The target was cytidine deaminase from Bacteroidota.

Target sequence: MQWNIPISKHLQHGELNLEDKALVDRAIADLPNAYAPYSNFRVSAAIRLDNGSILSGCNQENSSFPVGICAERVVLSAVHASHPGARVLSMAIVCNDGKEGPHEPTAPCGMCRQALSDQVSRQSTGMRLILSTINGPTWVLDEATDLLPFRFDFQQ

Starting minibinder sequence: QDYISYVVLDLGDKVYIYEKFNGKWSLLAKIDIEDFKEKKINYSDFYDPYEDISEEEFEKILKKIKQ

Computed backbone of the complex, before any changes:
């Protein structure tokens, strides 16, 4: 079985609409707060809530790897604690591996994809997903749950 | 139009989910067939999407299935 999920590619996040650009800008600004001493792979996730609030989170590595928390799960956990019942309308994810050269957007890991899927289910509305780099391409998905394809088969 | 592509393969006891992201194939998930049927997701079956599979290796996988 094969299928394709449409994406919108932009050469840089400056081409996004104002709200999406602002969200990516927030994720970039907070990227230095990532704790990634073991991999040097920093990730920042910023979300916009239905009340207009913007929250962000960064990955937190641990010397015991299973204790580490990805940026997406950090920020989603924060929304459940500080804004119970709020809906997450969009999420921007920015990655930086600390290396020179062209950078490309990075997809969430499988566990973070499941966390996004659960958030969409809990709020009963979709979530826009923006995958960006600091100075390079940006990819936009209209629905974050499209990154979890086996959900397609079981929820129809 | 640009896409992220998915291929789902049932290879006996397990279901394999491959993703083509940014021009590269990777094994996204390997799920026991019973867990897949029951929607019981074991996150230890998920792979890091940055452990890429070359286009050549992916084509070999597809050829084995056709036979």
């Amino acid at each position: 079985m094969q299928w394709n999920i449409p994406i919108s590619k932009h050469l840089q996040h400056g081409e996004l609409n104002l709200e999406d650009k602002a969200l990516v800008d927030r994720a970039i600004a907070d990227l230095p707060n990532a704790y990634a001493p073991y991999s040097n792979f920093r990730v920042s996730a910023a979300i916009r809530l239905d009340n207009g609030s913007i929250l962000s989170g960064c990955n937190q590595e641990n010397s015991s790897f299973p204790v580490g928390i990805c940026a997406e799960r950090v920020v989603l956990s924060a929304v459940h604690a500080s804004h119970p019942g709020a809906r997450v309308l969009s999420m921007a994810i920015v990655c930086n591996d600390g290396k020179e050269g062209p950078h490309e957007p990075t997809a969430p890991c499988g566990m973070c994809r499941q966390a996004l899927s659960d958030q969409v289910s809990r709020q009963s509305t979709g979530m826009r997903l923006i995958l960006s780099t600091i100075n390079g391409p940006t990819w936009v998905l209209d629905e974050a749950t499209d990154l979890l394809p086996f959900r397609f088969d079981f929820q129809q | 139009q640009d896409y992220i592509s998915y291929v789902v393969l049932d290879l006996g006891d397990k279901v394999y989910i491959y993703e083509k992201f940014n021009g590269k194939w990777s094994l996204l998930a390997k799920i026991d067939i019973e867990d897949f049927k029951e929607k019981k997701i074991n996150y230890s079956d998920f792979y890091d999407p940055y452990e890429d599979i070359s286009e050549e290796e992916f084509e070999k996988i597809l050829k084995k299935i056709k036979q």

All structures and effects on binding described here were computed predictions, not measurements.

The starting design served as the template, the best design so far, on which each step was built. Step 1 put lysine in place of Leu28, in the binder's third strand, which lay against target Arg113. When this mutation was modeled, the complex was essentially unaffected, and the template was kept. The lysine brought a like charge near Arg113, a cost perhaps offset by new contacts from binder Tyr43 to target Leu148 and Phe150.

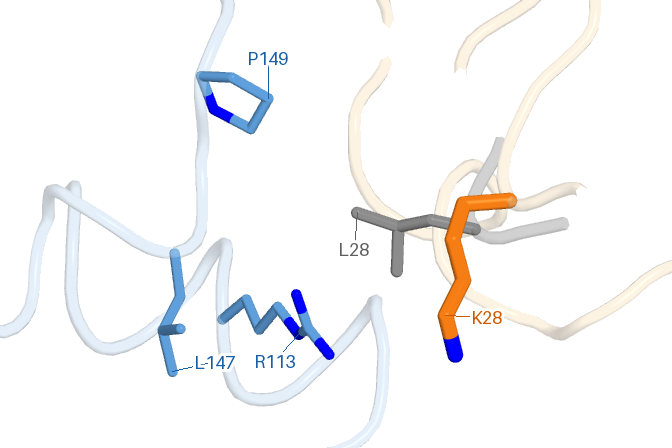
Lysine in place of Leu28 near Arg113, Leu147 and Pro149, with the old side chain gray, the new one orange and target residues blue. Each close-up shows one of several predicted models, with close polar atoms joined by dashes; some don't hold up in repeat predictions, and the text doesn't count them.

Step 2 put methionine in place of Lys39, a binder loop residue with no steady target contact. Predicted affinity went down, and the binder could no longer be placed reliably. The contacts did not explain this loss.

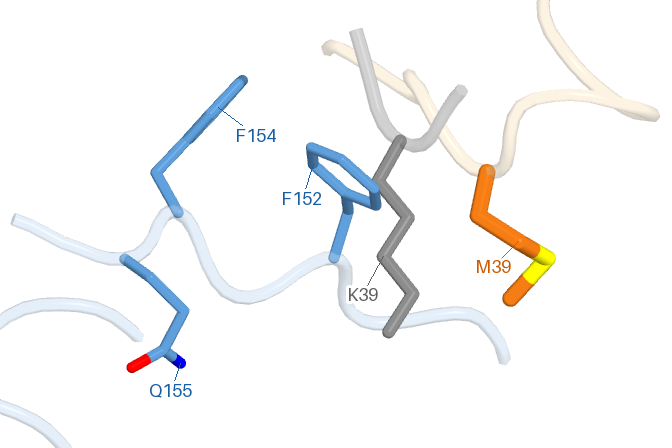
Methionine in place of Lys39, with target Phe152, Phe154 and Gln155.

Step 3 combined serine in place of Asp2, arginine in place of Phe36 and leucine in place of Lys39. Asp2 had a backbone hydrogen bond to target Ile7 and a salt bridge to target Lys9, while the helix residue Phe36 touched target Phe154. Engineered into the template, the mutations loosened predicted binding and left its geometry uncertain. Losing the salt bridge may have contributed, but no mutation was isolated.

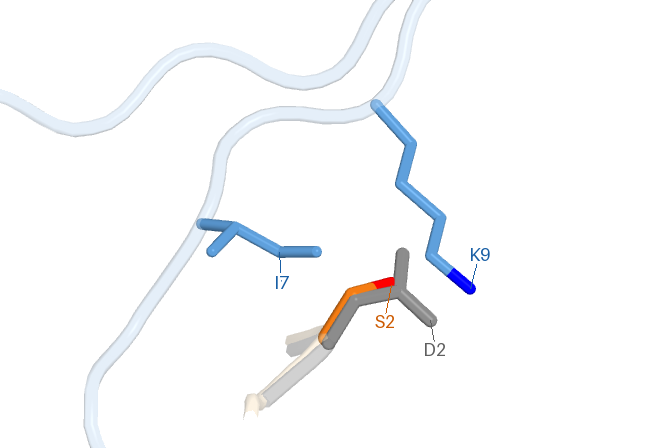
Serine in place of Asp2, with target Ile7 and Lys9.

Step 4 put leucine in place of binder Phe36, the neighbor of target Phe154. The modeled complex was about as stable as before, and the template stood. Leucine only grazed target Phe150, suggesting that the aromatic contact was dispensable.

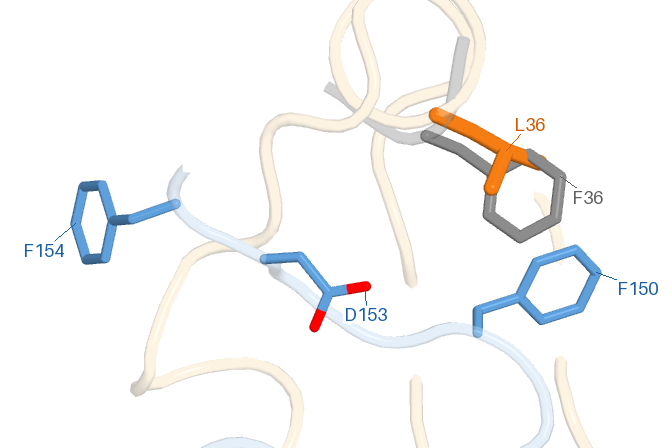
Leucine in place of Phe36, with target Phe150 and Phe154.

Step 5 introduced asparagine in place of Tyr6, tyrosine in place of Phe36 and leucine in place of Tyr43. In the binder's first strand, Tyr6 paired its backbone with target Trp3, touched Trp3, Ile5 and Pro149, and hydrogen-bonded to Arg113. The loop residue Tyr43 met target Met111 and Gln114. Under these mutations, predicted affinity fell, and no dependable arrangement emerged. A small polar asparagine plausibly suited the nonpolar surroundings of position 6 poorly, though the other mutations could share the blame.

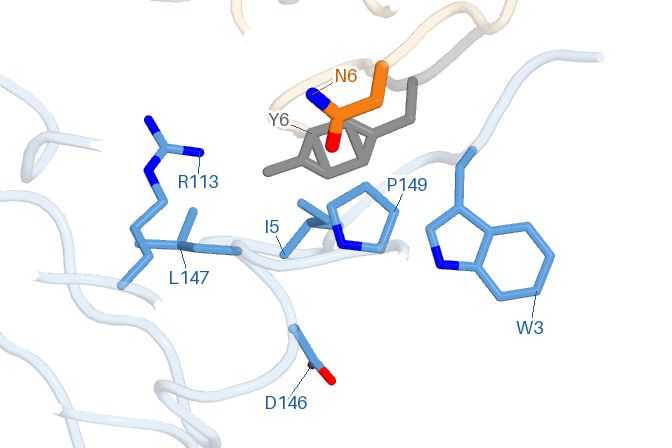
Asparagine in place of Tyr6, with target Trp3, Ile5, Arg113 and Pro149.

Step 6 put isoleucine in place of Val8, a first-strand residue that touched target Met1 and Trp3 and formed a backbone hydrogen bond with Met1. The mutation preserved predicted binding and was not adopted. Isoleucine kept the bond and the Trp3 contact, and binder Phe46 reached target Met111, but the extra carbon apparently added little.

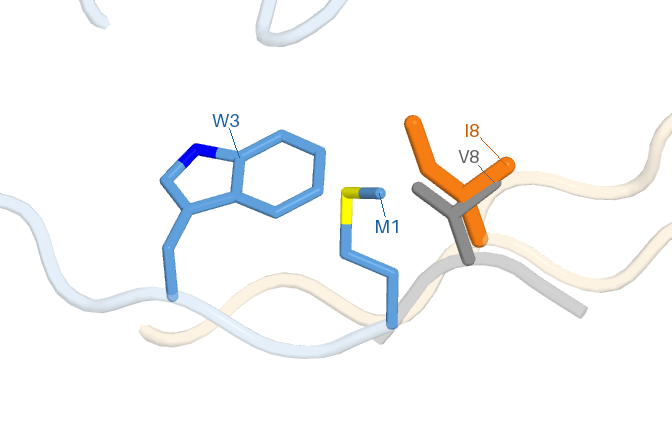
Isoleucine in place of Val8, with target Met1 and Trp3.

Step 7 combined methionine in place of Tyr3, methionine in place of Tyr6 and phenylalanine in place of Tyr43. Tyr3 lay along target Asn4, Ile5 and Pro6, Tyr6 against target Trp3, and Tyr43 against target Met111. When these were modeled, the complex was destabilized and its arrangement became unclear. Exchanging two rings for flexible chains may have weakened the first strand's fit.

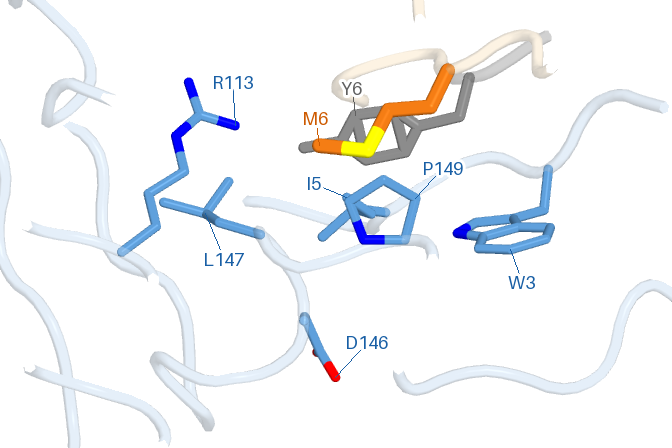
Methionine in place of Tyr6, with target Trp3, Ile5, Arg113 and Pro149.

Step 8 put phenylalanine in place of Tyr3, the binder ring beside target Asn4, Ile5 and Pro6. Predicted affinity held steady, and the template remained. All these contacts survived, so the hydroxyl seemed unnecessary.

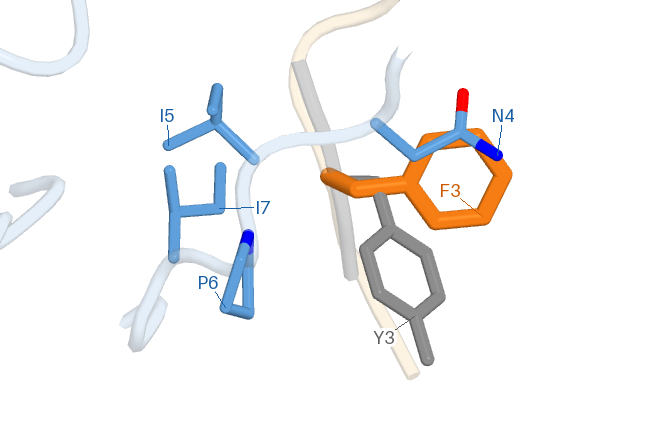
Phenylalanine in place of Tyr3, with target Asn4, Ile5 and Pro6.

Step 9 put proline in place of Val8, the binder's partner for target Met1 and Trp3. The mutation tightened predicted binding and gave a new template. Proline, which has no backbone NH, lost the hydrogen bond but still touched both residues. Its rigid ring may have steadied the end of the strand, although the contacts alone did not explain the gain.

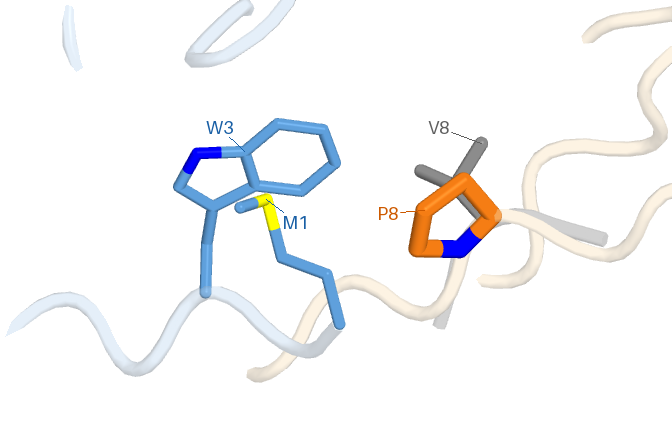
Proline in place of Val8, with target Met1 and Trp3.

Step 10 introduced methionine in place of Phe36, arginine in place of Lys39 and valine in place of Ile41. In this template all three touched target Phe152, and the loop residue Ile41 also met target Phe150. The modeled complex was destabilized. Met36 and Arg39 contacted target Phe154 instead, the arginine hydrogen-bonding to its backbone, while Val41 lost steady contact. Binder Asn22 also lost a hydrogen bond to target Glu104. Poorer nonpolar cover of Phe150 and Phe152 was a plausible cause.

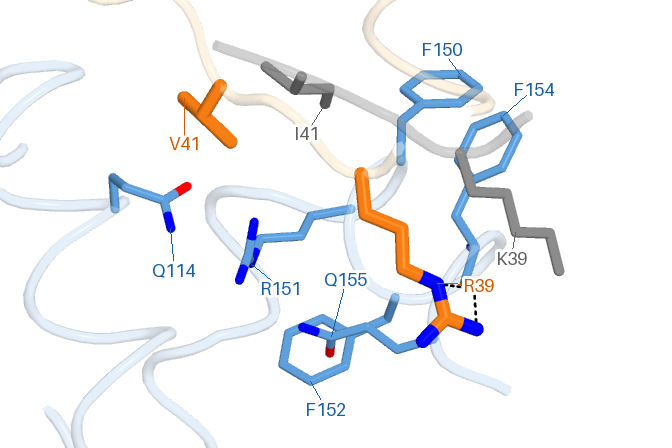
Valine in place of Ile41 and arginine in place of Lys39, with target Phe150, Phe152 and Phe154.

Step 11 combined valine in place of Tyr6, threonine in place of Glu19 and tyrosine in place of Phe21. Tyr6 now hydrogen-bonded to target Leu147 as well as Arg113. In the second strand, Glu19 formed a salt bridge with target Arg113, and Phe21 touched target Pro105, Thr106, Ala107, Leu131 and Trp139. Under these mutations, predicted affinity went down. Val6 kept its backbone pairing but lost the side-chain hydrogen bonds and its packing against Trp3. Tyr21 lost Pro105 and Leu131, and Thr19 offered Arg113 a hydrogen bond without the complementary charge. Any of these losses could have mattered.

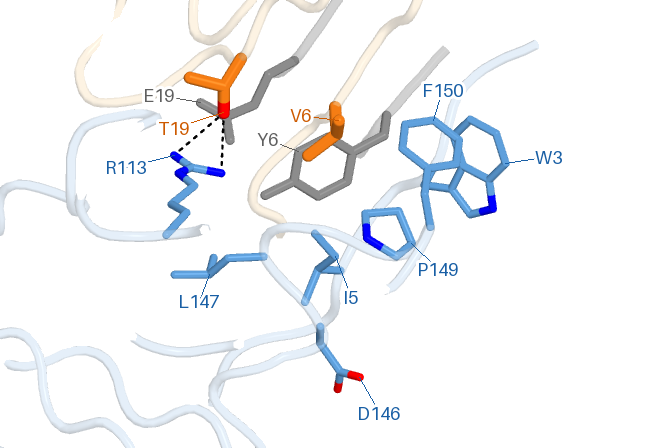
Valine in place of Tyr6 and threonine in place of Glu19, with target Trp3, Ile5, Arg113 and Pro149.

Step 12 put isoleucine in place of Phe21, whose ring spanned the target patch from Pro105 to Trp139. The mutation left predicted binding much the same and was not retained. Isoleucine touched only Trp139, while binder Asn22 gained a hydrogen bond to target Lys9. The ring's broad contact was apparently replaceable.

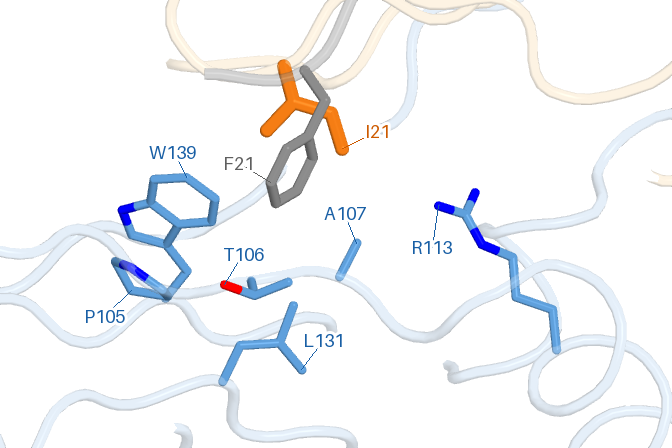
Isoleucine in place of Phe21, with target Pro105, Thr106, Ala107, Leu131 and Trp139.

Step 13 introduced threonine in place of Ser5, leucine in place of Tyr6 and phenylalanine in place of Tyr50. Ser5 hydrogen-bonded to target Asn4, Tyr6 linked target Trp3 with Arg113 and Leu147, and the loop residue Tyr50 had no steady contact. When these were modeled, the complex was stabilized, and all three entered the template. Thr5 kept its hydrogen bond and touched target Gln2, while Phe50 stayed clear of the target. Leu6 gave up the side-chain hydrogen bonds but, unlike valine earlier, still rested against Trp3, which binder Phe36 now also reached. Nonpolar fit around Trp3 may have helped, though no single mutation could be credited.

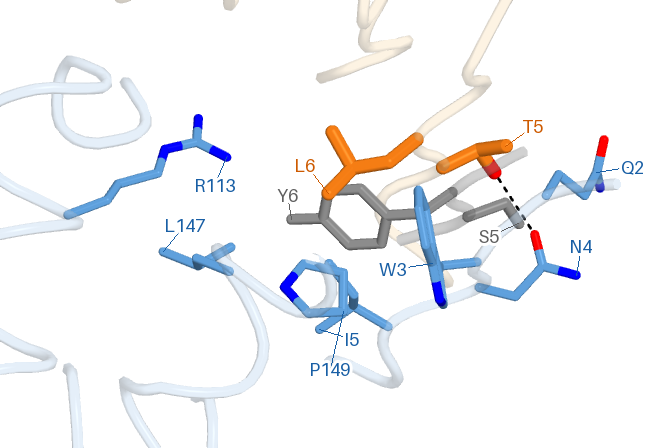
Leucine in place of Tyr6 and threonine in place of Ser5, with target Gln2, Trp3, Asn4, Ile5 and Pro149.

Step 14 put glutamate in place of binder Tyr43, which by now only brushed target Met111. Predicted affinity held steady, and the template was unchanged. Glutamate lay against Met111, suggesting that this position did not need a ring.

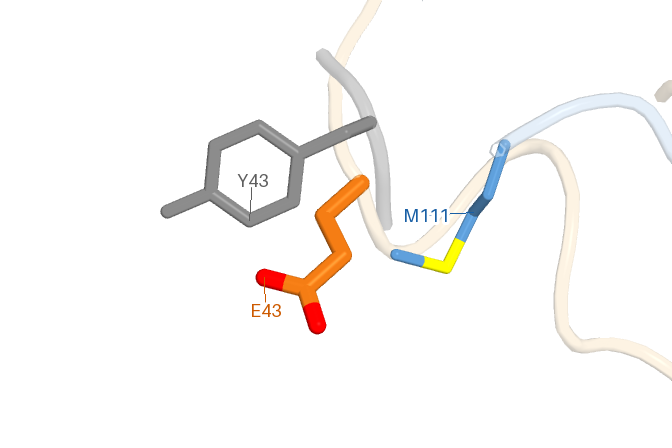
Glutamate in place of Tyr43, with target Met111.

Step 15 put glutamine in place of binder Phe50, which had no lasting target contact. The mutation preserved predicted binding and was set aside. Glutamine made no steady contact either, and binder Asn22 lost its hydrogen bond to target Glu104 at no evident cost.

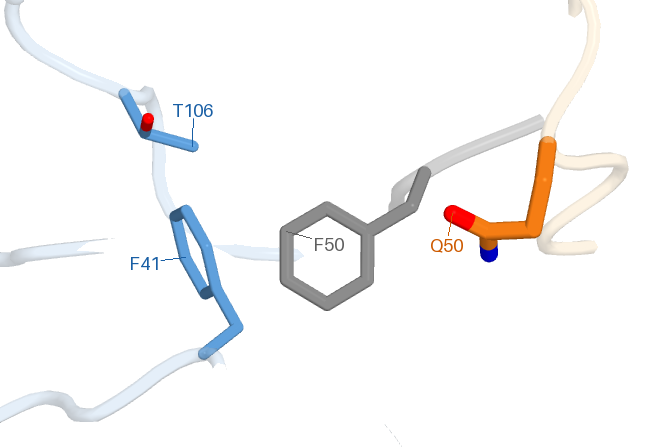
Glutamine in place of Phe50, with target Phe41 and Thr106.

Step 16 combined alanine in place of Asn22, phenylalanine in place of Leu28 and glutamate in place of Tyr43. The loop residue Asn22 hydrogen-bonded to target Glu104 and touched Trp139, Leu28 met target Arg113 and Phe150, and Tyr43 grazed target Met111. The modeled complex was stabilized, and all three were carried forward. Ala22 kept both neighbors without the hydrogen bond, and Glu43 touched Met111. Phe28 added target Gly110 and Leu148, while binder Phe46 lost target Phe150. Because Glu43 alone had been neutral, the larger ring at position 28 was an attractive explanation, but it was not separated from Ala22.

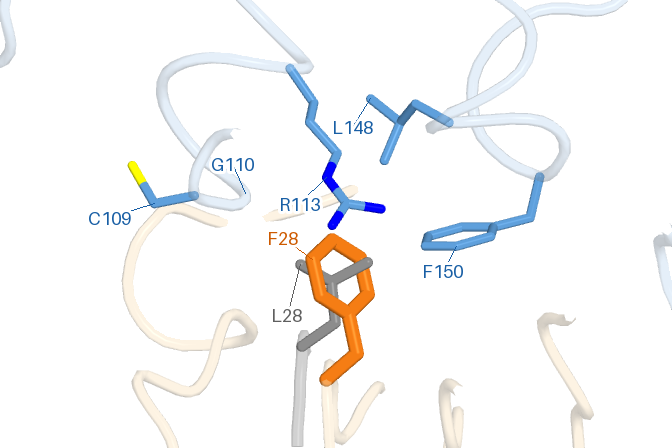
Phenylalanine in place of Leu28, with target Gly110, Arg113, Leu148 and Phe150.

Step 17 put valine in place of Tyr47, a binder loop residue without steady target contact. Under this mutation, predicted affinity went up, and the variant became the template. Valine also stayed clear of the target, but binder Phe46 reached target Gln114 and binder Phe50 reached target Cys109. The benefit was probably indirect, through a resettling of the loop.

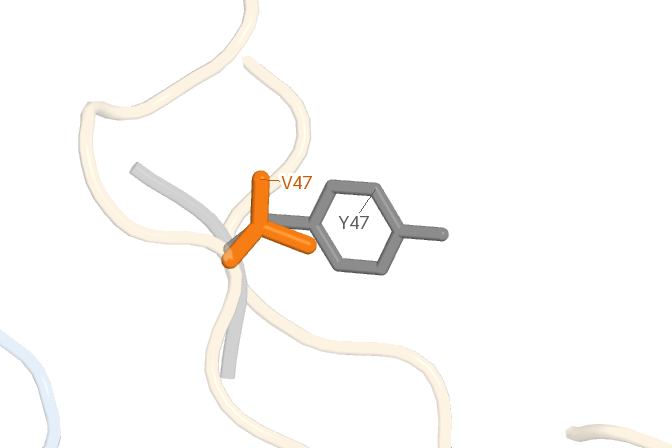
Valine in place of Tyr47, with no target residue close enough to be drawn.

Step 18 put lysine in place of Glu19, the binder's salt-bridge partner for target Arg113. The mutation loosened predicted binding sharply, and no reliable complex was obtained. Reversing the charge presumably turned an attraction into a repulsion.

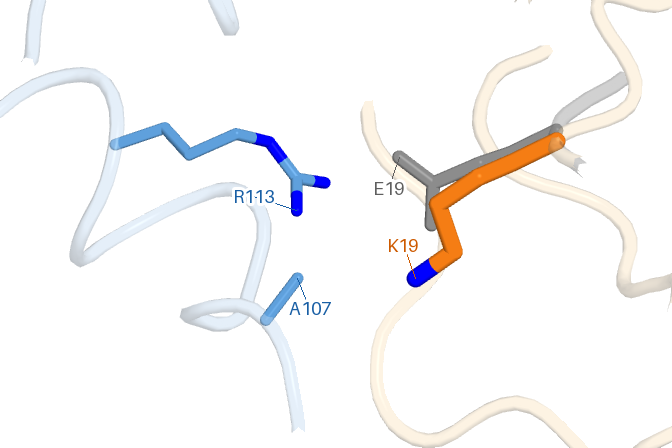
Lysine in place of Glu19, with target Ala107 and Arg113.

The best design was therefore that of step 17, carrying Thr5, Leu6, Pro8, Ala22, Phe28, Glu43, Val47 and Phe50. Its interface was modeled with confidence, and it was predicted to bind far better than the starting design.

Final sequence: QDYITLVPLDLGDKVYIYEKFAGKWSLFAKIDIEDFKEKKINESDFVDPFEDISEEEFEKILKKIKQ

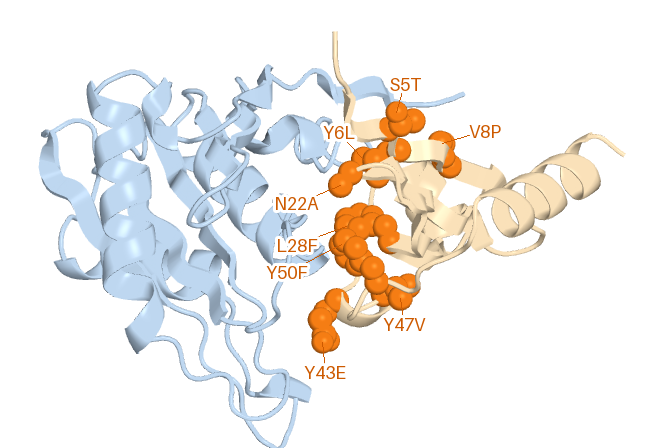
The whole final complex, with the target pale blue, the binder pale orange and side chains that differ from the start as orange spheres.

The predictions favored a binder that paired its backbone with the target's N-terminal strand, through binder positions 2, 4 and 6. Along this stretch they favored a ring at position 3, nonpolar residues at 4 and 6, and proline at 8, with Leu6 and Pro8 both against target Trp3. They also favored an acid at position 19 facing target Arg113. Nearby, binder Ile17, Phe28, Ile31, Phe36, Ile41 and Phe46 gave nonpolar cover to the target surface around Gly110, Leu148 and Phe150. Position 21 accepted phenylalanine or isoleucine against target Trp139, position 43 tolerated glutamate, and valine was preferred to tyrosine at 47.

The clearest things to avoid were a positive charge at position 19 and, in the starting design, methionine at 39. Asparagine, methionine or valine at 6 and valine at 41 also appeared in designs predicted to bind less well, but only alongside other mutations, so the case against them was weaker.